A protein surface rich in glycine, alanine and proline offers few large side chains to grip, and the charged residues scattered among them are costly to strip of water. That is the problem a nanobody faces at this largely helical site on a DoxX family membrane protein from Actinomycetes. Every structure and binding change here is computed by a predictive model rather than measured.

Target sequence: MRIHIRDLPTRLATGAYILHTGLEKWHGNEEQAQRVHGVAAGAFPLFAKVSPATFLKALALAEIGVGAALLTPVVTNRLAGAALTAFAGGLVTMYLRTPALHKPHSVWPTPAGIGVSKDVWMLAIGLGLLADHDGESDR

Starting nanobody: QWQLVESGGGLVQAGGSLRLSCTASGFTDGIVFMGWYRQTAGNEREWVAFIADDGFAGYADSVKGRFTISRDNAKNTVYLQMNSLKPEDTAVYYCAAYHNYLAEYSWGQGTPVTVSS

Predicted complex (target, then binder):
């Protein structure tokens, strides 16, 4: 009742996937930490002040938090959508600022960028949840 | 297609100073930050410091106040000024850099630093 039936596939699939990737990052090794931190610090130079290992743990916690919020029925679509929008917005920004991930003078991905470019779908899901209005309350 | 070369390692007495340098060559137009790791025998590489091309720098707690990282963007070179050296700073120091156009990380060959008591 707190979550409309039309939202169940979106929240369950998106939340489970993000939670899983966050749990994997929590146990990630130094090599993964370097790769993840490198792309992020390349797009947001402030992160160069933080070690790769610390950054990976922080990102893992953010992903676990967003995933858990999406899977928790008490968390409204607006709150979960806001969290997902902020998270995915950061990732889309990183994608756009990383020349290796997209074609020259284009928003379309190179092979290396295909995975990150799909965060546009997460952003769209987040915005959709954030903008959600209960149509059944509309008489 | 691009590489890192370190120099400046050696033997120094405790309390002394040493300056490491690392120069990037080849396709360097996409390097967005450079820095240093160090490794002692039997341990994983430990992050020491990074500096971004805009001058943001970060340091591990163990070296804050003693080490200073700087970058000469015109020469694609990063320096690590190591002051007040301790025997615990003995390690092989590796230059590291991230290349934004290749989405890849690269390492230098390592330069040994020994701090005697």
């Amino acid at each position: 009742m707190r979550i409309h039936i039309r939202d169940l596939p979106t929240r369950l699939a998106t939340g489970a996937y993000i939670l899983h990737t966050g749990l994997e990052k929590w146990h990630g090794n130094e090599e993964q930490a370097q790769r993840v931190h490198g792309v992020a610090a390349g797009a947001f130079p402030l992160f160069a002040k933080v070690s790769p290992a610390t950054f990976l743990k922080a990102l893992a916690l953010a992903e676990i938090g967003v995933g858990a919020a999406l899977l928790t029925p008490v968390v409204t679509n607006r709150l979960a959508g806001a969290a997902l929008t902020a998270f995915a917005g950061g990732l889309v920004t990183m994608y756009l600022r990383t020349p290796a991930l997209h074609k020259p003078h284009s928003v379309w991905p190179t092979p290396a960028g295909i995975g990150v470019s799909k965060d546009v779908w997460m952003l769209a899901i987040g915005l959709g949840l954030l903008a959600d209005h209960d149509g059944e309350s509309d008489r | 297609q691009w590489q890192l070369v370190e120099s400046g390692g050696g033997l120094v007495q405790a309390g002394g100073s040493l300056r490491l340098s690392c120069t990037a060559s080849g396709f360097t137009d996409g390097i967005v930050f450079m820095g240093w790791y160090r490794q002692t025998a039997g341990n994983e590489r430990e992050w020491v410091a990074f500096i971004a091309d805009d001058g943001f720098a970060g340091y591990a707690d163990s070296v804050k106040g003693r080490f200073t990282i700087s970058r000469d963007n015109a020469k694609n070179t990063v320096y690590l000024q190591m002051n007040s050296l301790k025997p615990e700073d003995t390690a092989v120091y590796y230059c590291a850099a991230y290349h934004n156009y290749l989405a890849e990380y690269s390492w230098g060959q390592g330069t040994p630093v020994t701090v005697s008591s």

Residues are numbered sequentially along each chain, without an antibody scheme. Each mutant is made from the running best, initially the starting nanobody. Residues belong to the binder unless identified as the target's.

## Mutant 1: positions 33, 52 and 105

What do Phe33→Val, Ala52→Asp and Tyr105→Arg do together? They make a poorer predicted binder. In the starting design, Phe33 in CDR1 covers target His37, Gly38 and Ala41, Ala52 in CDR2 grazes target Pro45 and Ala48, and Tyr105 in CDR3 rests on target Gln34. The mutant cannot be placed reliably, so its contacts are unknown.

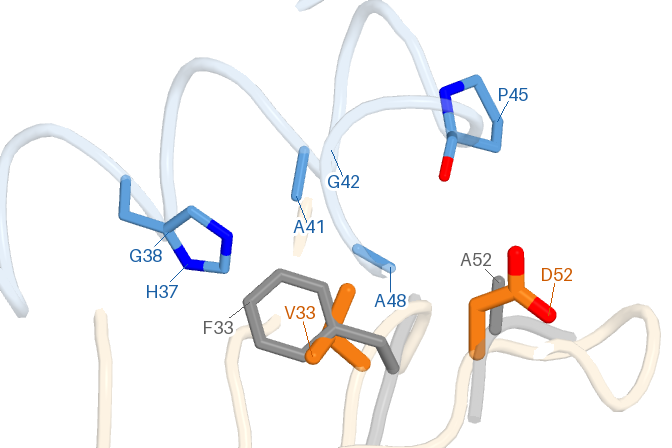
Phe33→Val and Ala52→Asp, with old side chains gray, new ones orange, and target residues including His37, Ala41 and Pro45 blue. Each close-up shows one of several predicted models, with close polar atoms joined by dashes; the text follows the consensus of the predictions, so the two can differ.

## Mutant 2: position 56

How does Phe56→Thr fare in CDR2? It is predicted to be highly advantageous and becomes the running best. The phenyl ring lies against target Leu46 and Lys49, whereas threonine keeps only Lys49. Losing a contact does not explain the gain, though a compact side chain may let the loop settle more easily against the helix.

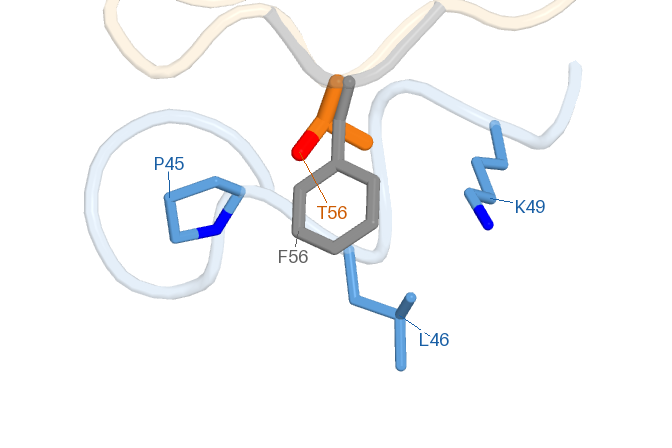
Phe56→Thr beside target Pro45, Leu46 and Lys49.

## Mutant 3: positions 33, 56 and 58

What follows from Phe33→Arg, Thr56→Gln and Gly58→Trp? The set is computed to be strongly unfavorable. It replaces the ring over target Gly38 and Ala41, the threonine against target Lys49, and a CDR2 glycine that skims target Ala48 and Lys49. No dependable complex emerges, and either added charge or added bulk could be responsible.

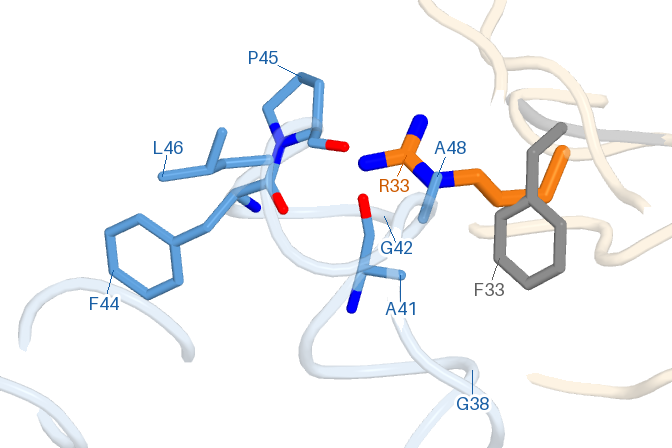
Phe33→Arg, overlaid on the earlier pose, near target Gly38, Ala41 and Pro45.

## Mutant 4: positions 33, 57 and 103

Do Phe33→Met, Ala57→Glu and Ala103→Leu help or hurt? The result is a better predicted binder, and all three substitutions carry forward. Met33 keeps target His37 and Ala41 while exchanging Gly38 for Ala48. In CDR3, Leu103 sits against target Ala100, which alanine hardly reaches, while Glu57 in CDR2 still only brushes target Lys49.

Elsewhere, Thr56 gains target Pro45. Framework Tyr37 loses its hydrogen bond to target Glu30, and packing is lost between Trp47 and target Pro52 and between Asn100 and target Pro99. A closer nonpolar fit may outweigh these losses, but no single substitution can take the credit.

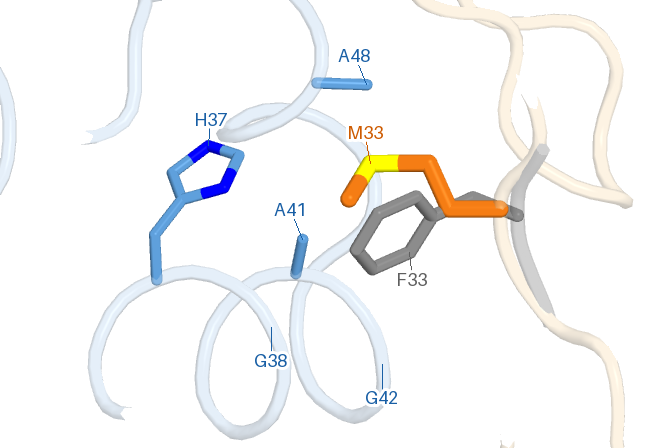
Phe33→Met with target His37, Gly38, Ala41 and Ala48.

## Mutant 5: positions 52, 54 and 100

What is the effect of Ala52→Trp, Asp54→Leu and Asn100→Ser? They are predicted to be severely damaging. In the running best, Ala52 and Asp54 in CDR2 both meet target Pro45, and Asn100 in CDR3 lightly touches the target from Arg97 to Ala100. The mutant's placement is uncertain, but tryptophan may not fit where alanine already reaches the helix.

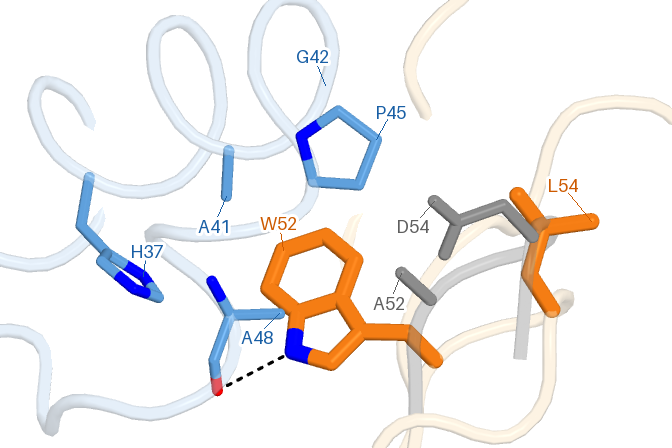
Ala52→Trp and Asp54→Leu near target Ala41, Pro45 and Ala48.

## Mutant 6: positions 33, 50 and 58

How do Met33→Phe, Phe50→Asn and Gly58→Lys compare with the running best? This is a much poorer predicted binder, with no trustworthy pose. Before the change, Met33 and Phe50 share target His37 and Ala48, and Phe50 in CDR2 also reaches target Pro52. Asparagine would supply little of that nonpolar surface, and Lys58 would bring a like charge near target Lys49.

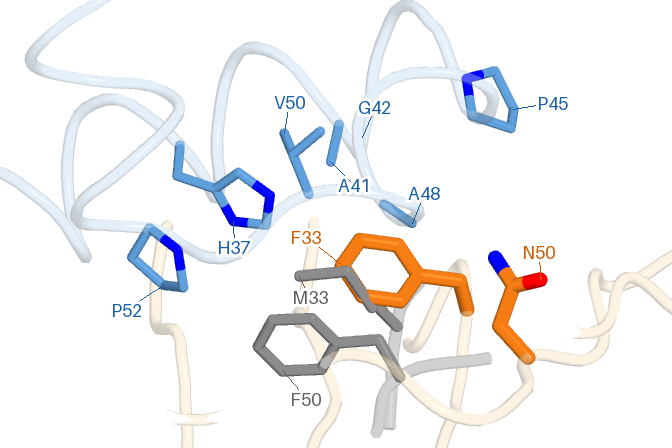
Met33→Phe and Phe50→Asn with target His37, Ala48 and Pro52.

## Mutant 7: positions 58, 98 and 103

What happens with Gly58→Pro, Tyr98→Phe and Leu103→Asp? The combination is predicted to be very harmful. Proline constrains the backbone near target Ala48, Tyr98 in CDR3 loses the hydroxyl from its ring over target Gly38 and Val39, and a carboxylate replaces the leucine against target Ala100. The new contacts are unresolved, and the three effects cannot be separated.

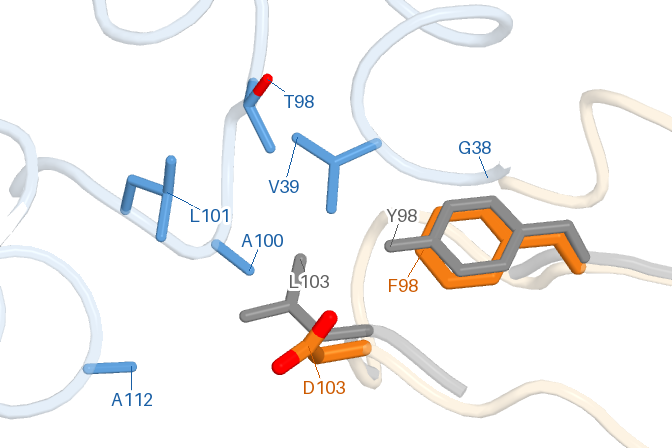
Leu103→Asp and Tyr98→Phe, superimposed on the earlier pose, with target Gly38, Val39 and Ala100.

## Mutant 8: positions 32, 50 and 58

Where do Val32→His, Phe50→Leu and Gly58→Phe lead? They are predicted to be strongly deleterious. Val32 in CDR1 ordinarily lies on target Gly42, Phe50 spans target His37, Ala48 and Pro52, and Gly58 sits beside target Lys49. Enlarging two small residues while trimming the ring may spoil the fit, although there is no reliable complex to check.

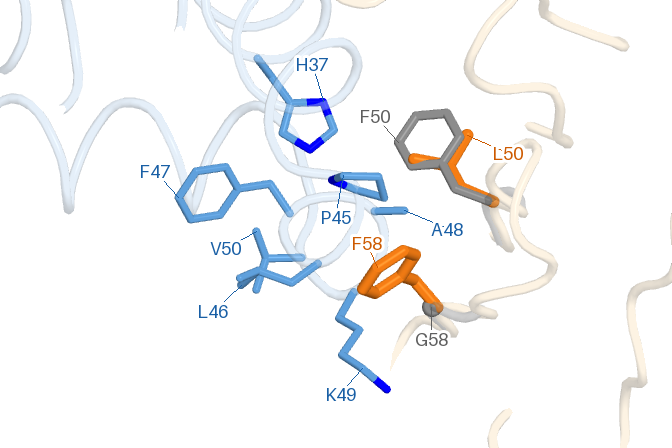
Phe50→Leu and Gly58→Phe, laid onto the earlier pose, near target His37, Ala48 and Lys49.

## Mutant 9: position 57

What does Glu57→Ala do? It is predicted to be neutral, so Glu57 stays. Glutamate grazes target Lys49, alanine grazes both that residue and target Ala48, and Trp47 regains target Pro52. The negative charge apparently adds little, despite the nearby lysine.

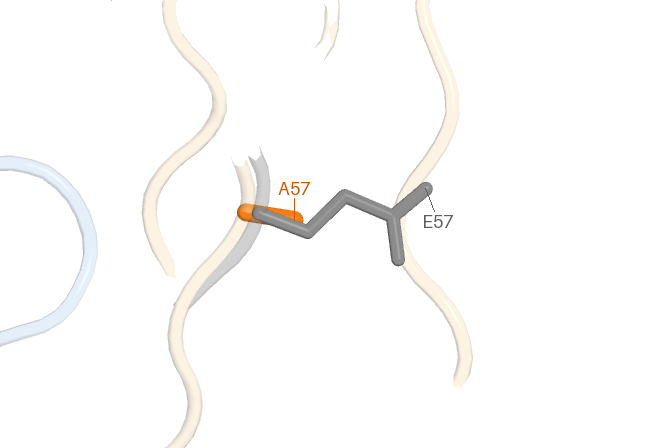
Glu57→Ala, with no target residue close enough to be drawn.

## Mutant 10: position 54

How does the interface respond to Asp54→Trp? The substitution is predicted to be tolerated, without gain, and is not kept. Aspartate leans on target Pro45, while tryptophan finds no steady partner. New contacts from Asp53 to target Pro45 and from Thr56 to target Leu46 may compensate.

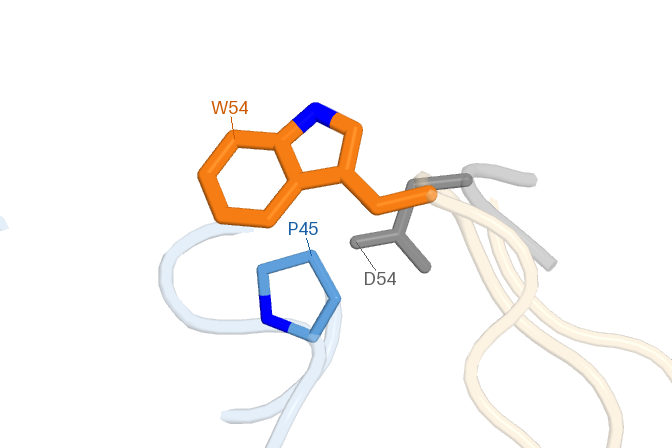
Asp54→Trp with target Pro45.

## Mutant 11: positions 32, 54 and 105

What comes of Val32→Met, Asp54→Gly and Tyr105→Arg? Together they are computed to be highly unfavorable. The original residues touch target Gly42, Pro45 and Gln34, respectively, so the substitutions affect points spread along the site. The mutant has no well-defined pose to show which matters most.

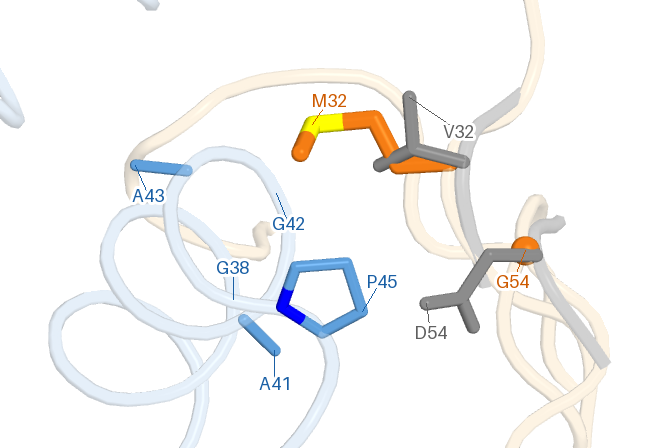
Val32→Met and Asp54→Gly, overlaid on the earlier pose, near target Gly42 and Pro45.

## Mutant 12: positions 33 and 98

What is the outcome of Met33→Leu with Tyr98→Trp? The pair is predicted to be beneficial and joins the running best. Leu33 keeps target Ala41 and Ala48 but gives up His37. Trp98 retains target Gly38 and Val39, adds Arg35, and hydrogen-bonds to the Gly38 backbone. Glycine leaves a helix backbone exposed, which plausibly suits a flat indole with an NH donor, though neither substitution is tested alone.

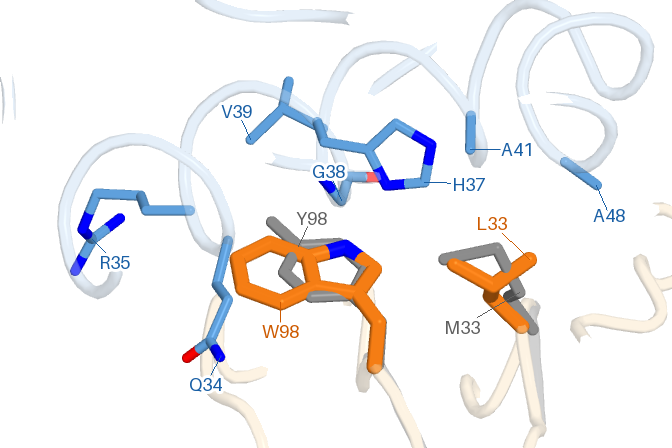
Tyr98→Trp and Met33→Leu with target Arg35, Gly38, Val39, Ala41 and Ala48.

## Mutant 13: positions 52, 56 and 98

How do Ala52→Val, Thr56→Arg and Trp98→Tyr perform? They give a far poorer predicted binder. Val52 and Arg56 still touch target Pro45, but position 56 loses target Lys49, perhaps through charge repulsion. Tyr98 lacks both the contact with target Arg35 and the backbone hydrogen bond. Leu33 and Phe50 also come away from target Ala48, suggesting a wider loosening.

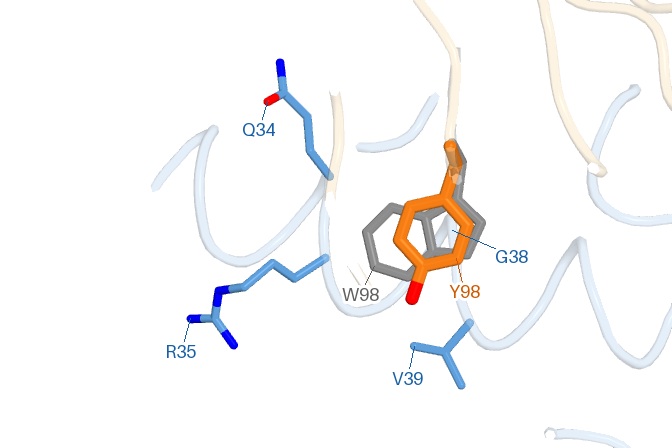
Trp98→Tyr beside target Gln34, Arg35, Gly38 and Val39.

## Mutant 14: positions 56, 57 and 100

What results from Thr56→Val, Glu57→Ala and Asn100→Gln? They are predicted to be harmless but no improvement, and the running best stands. Val56 meets target Pro45 and Lys49 just as threonine does, suggesting that shape matters more than the hydroxyl. Position 57 loses the backbone hydrogen bond it makes to target Lys49 in the running best, while Gln100 settles on target Pro99, which asparagine only skims.

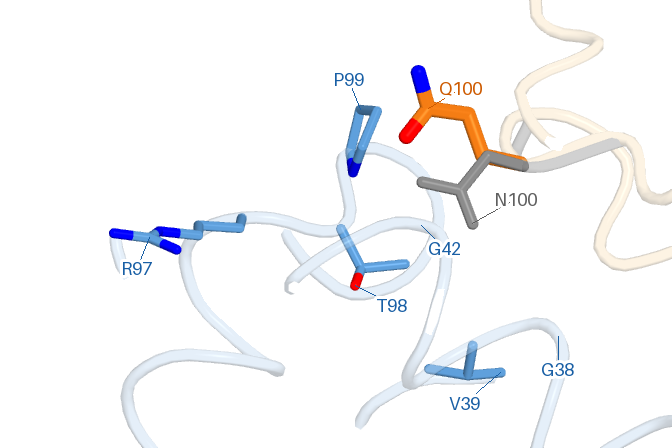
Asn100→Gln near target Arg97, Thr98 and Pro99.

## Mutant 15: position 105

What does Tyr105→Arg do by itself? It is predicted to be severely deleterious. Tyrosine lies against target Gln34, whereas the arginine mutant has no credible placement. A flexible cation may be a poor replacement for an aromatic face here. This substitution could also account for the losses in mutants 1 and 11, leaving the effects of their other substitutions uncertain.

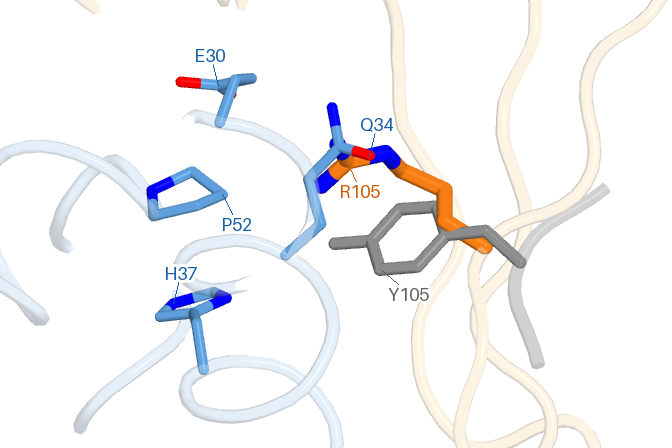
Tyr105→Arg, superimposed on the earlier pose, with target Glu30, Gln34 and His37.

## What this target wants

The best design overall is mutant 12, a far better predicted binder than the start, with a confidently modelled interface. It carries Phe33→Leu, Phe56→Thr, Ala57→Glu, Tyr98→Trp and Ala103→Leu.

Final sequence: QWQLVESGGGLVQAGGSLRLSCTASGFTDGIVLMGWYRQTAGNEREWVAFIADDGTEGYADSVKGRFTISRDNAKNTVYLQMNSLKPEDTAVYYCAAWHNYLLEYSWGQGTPVTVSS

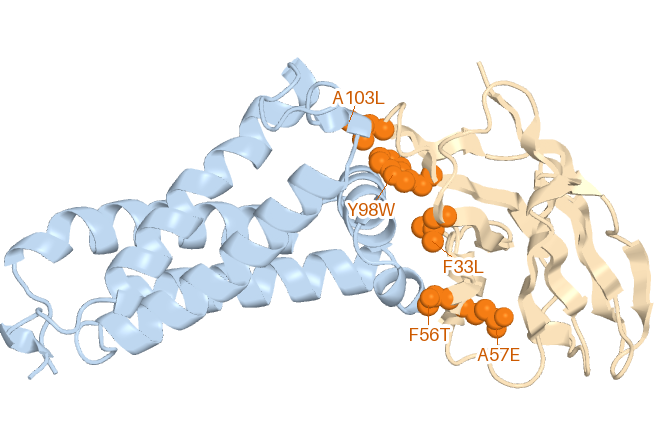
The final complex, with the target pale blue, the binder pale orange and side chains that differ from the start as orange spheres.

The predictions favor aromatic residues along the target's helical face: Trp98 over target Arg35, Gly38 and Val39, Tyr105 on target Gln34, and Phe50 across target His37, Ala48 and Pro52. Framework Trp47 covers the target loop at Val50 and Ser51. Aliphatic side chains fill in, with Val32 on target Gly42, Leu33 on target Ala41 and Ala48, and Ala52 on target Pro45. Tyr101 and Leu103 extend the interface to target Pro99 and Ala100.

The clearest predicted preferences are a small, branched residue at 56, either threonine or valine, and tyrosine over arginine at 105. Positions 54 and 57 appear more forgiving. Avoid phenylalanine at 56 and arginine at 105. With less certainty, because the evidence comes from combined substitutions, also avoid arginine at 33 or 56, aspartate at 103, enlarging Ala52, and replacing Phe50 or Gly58.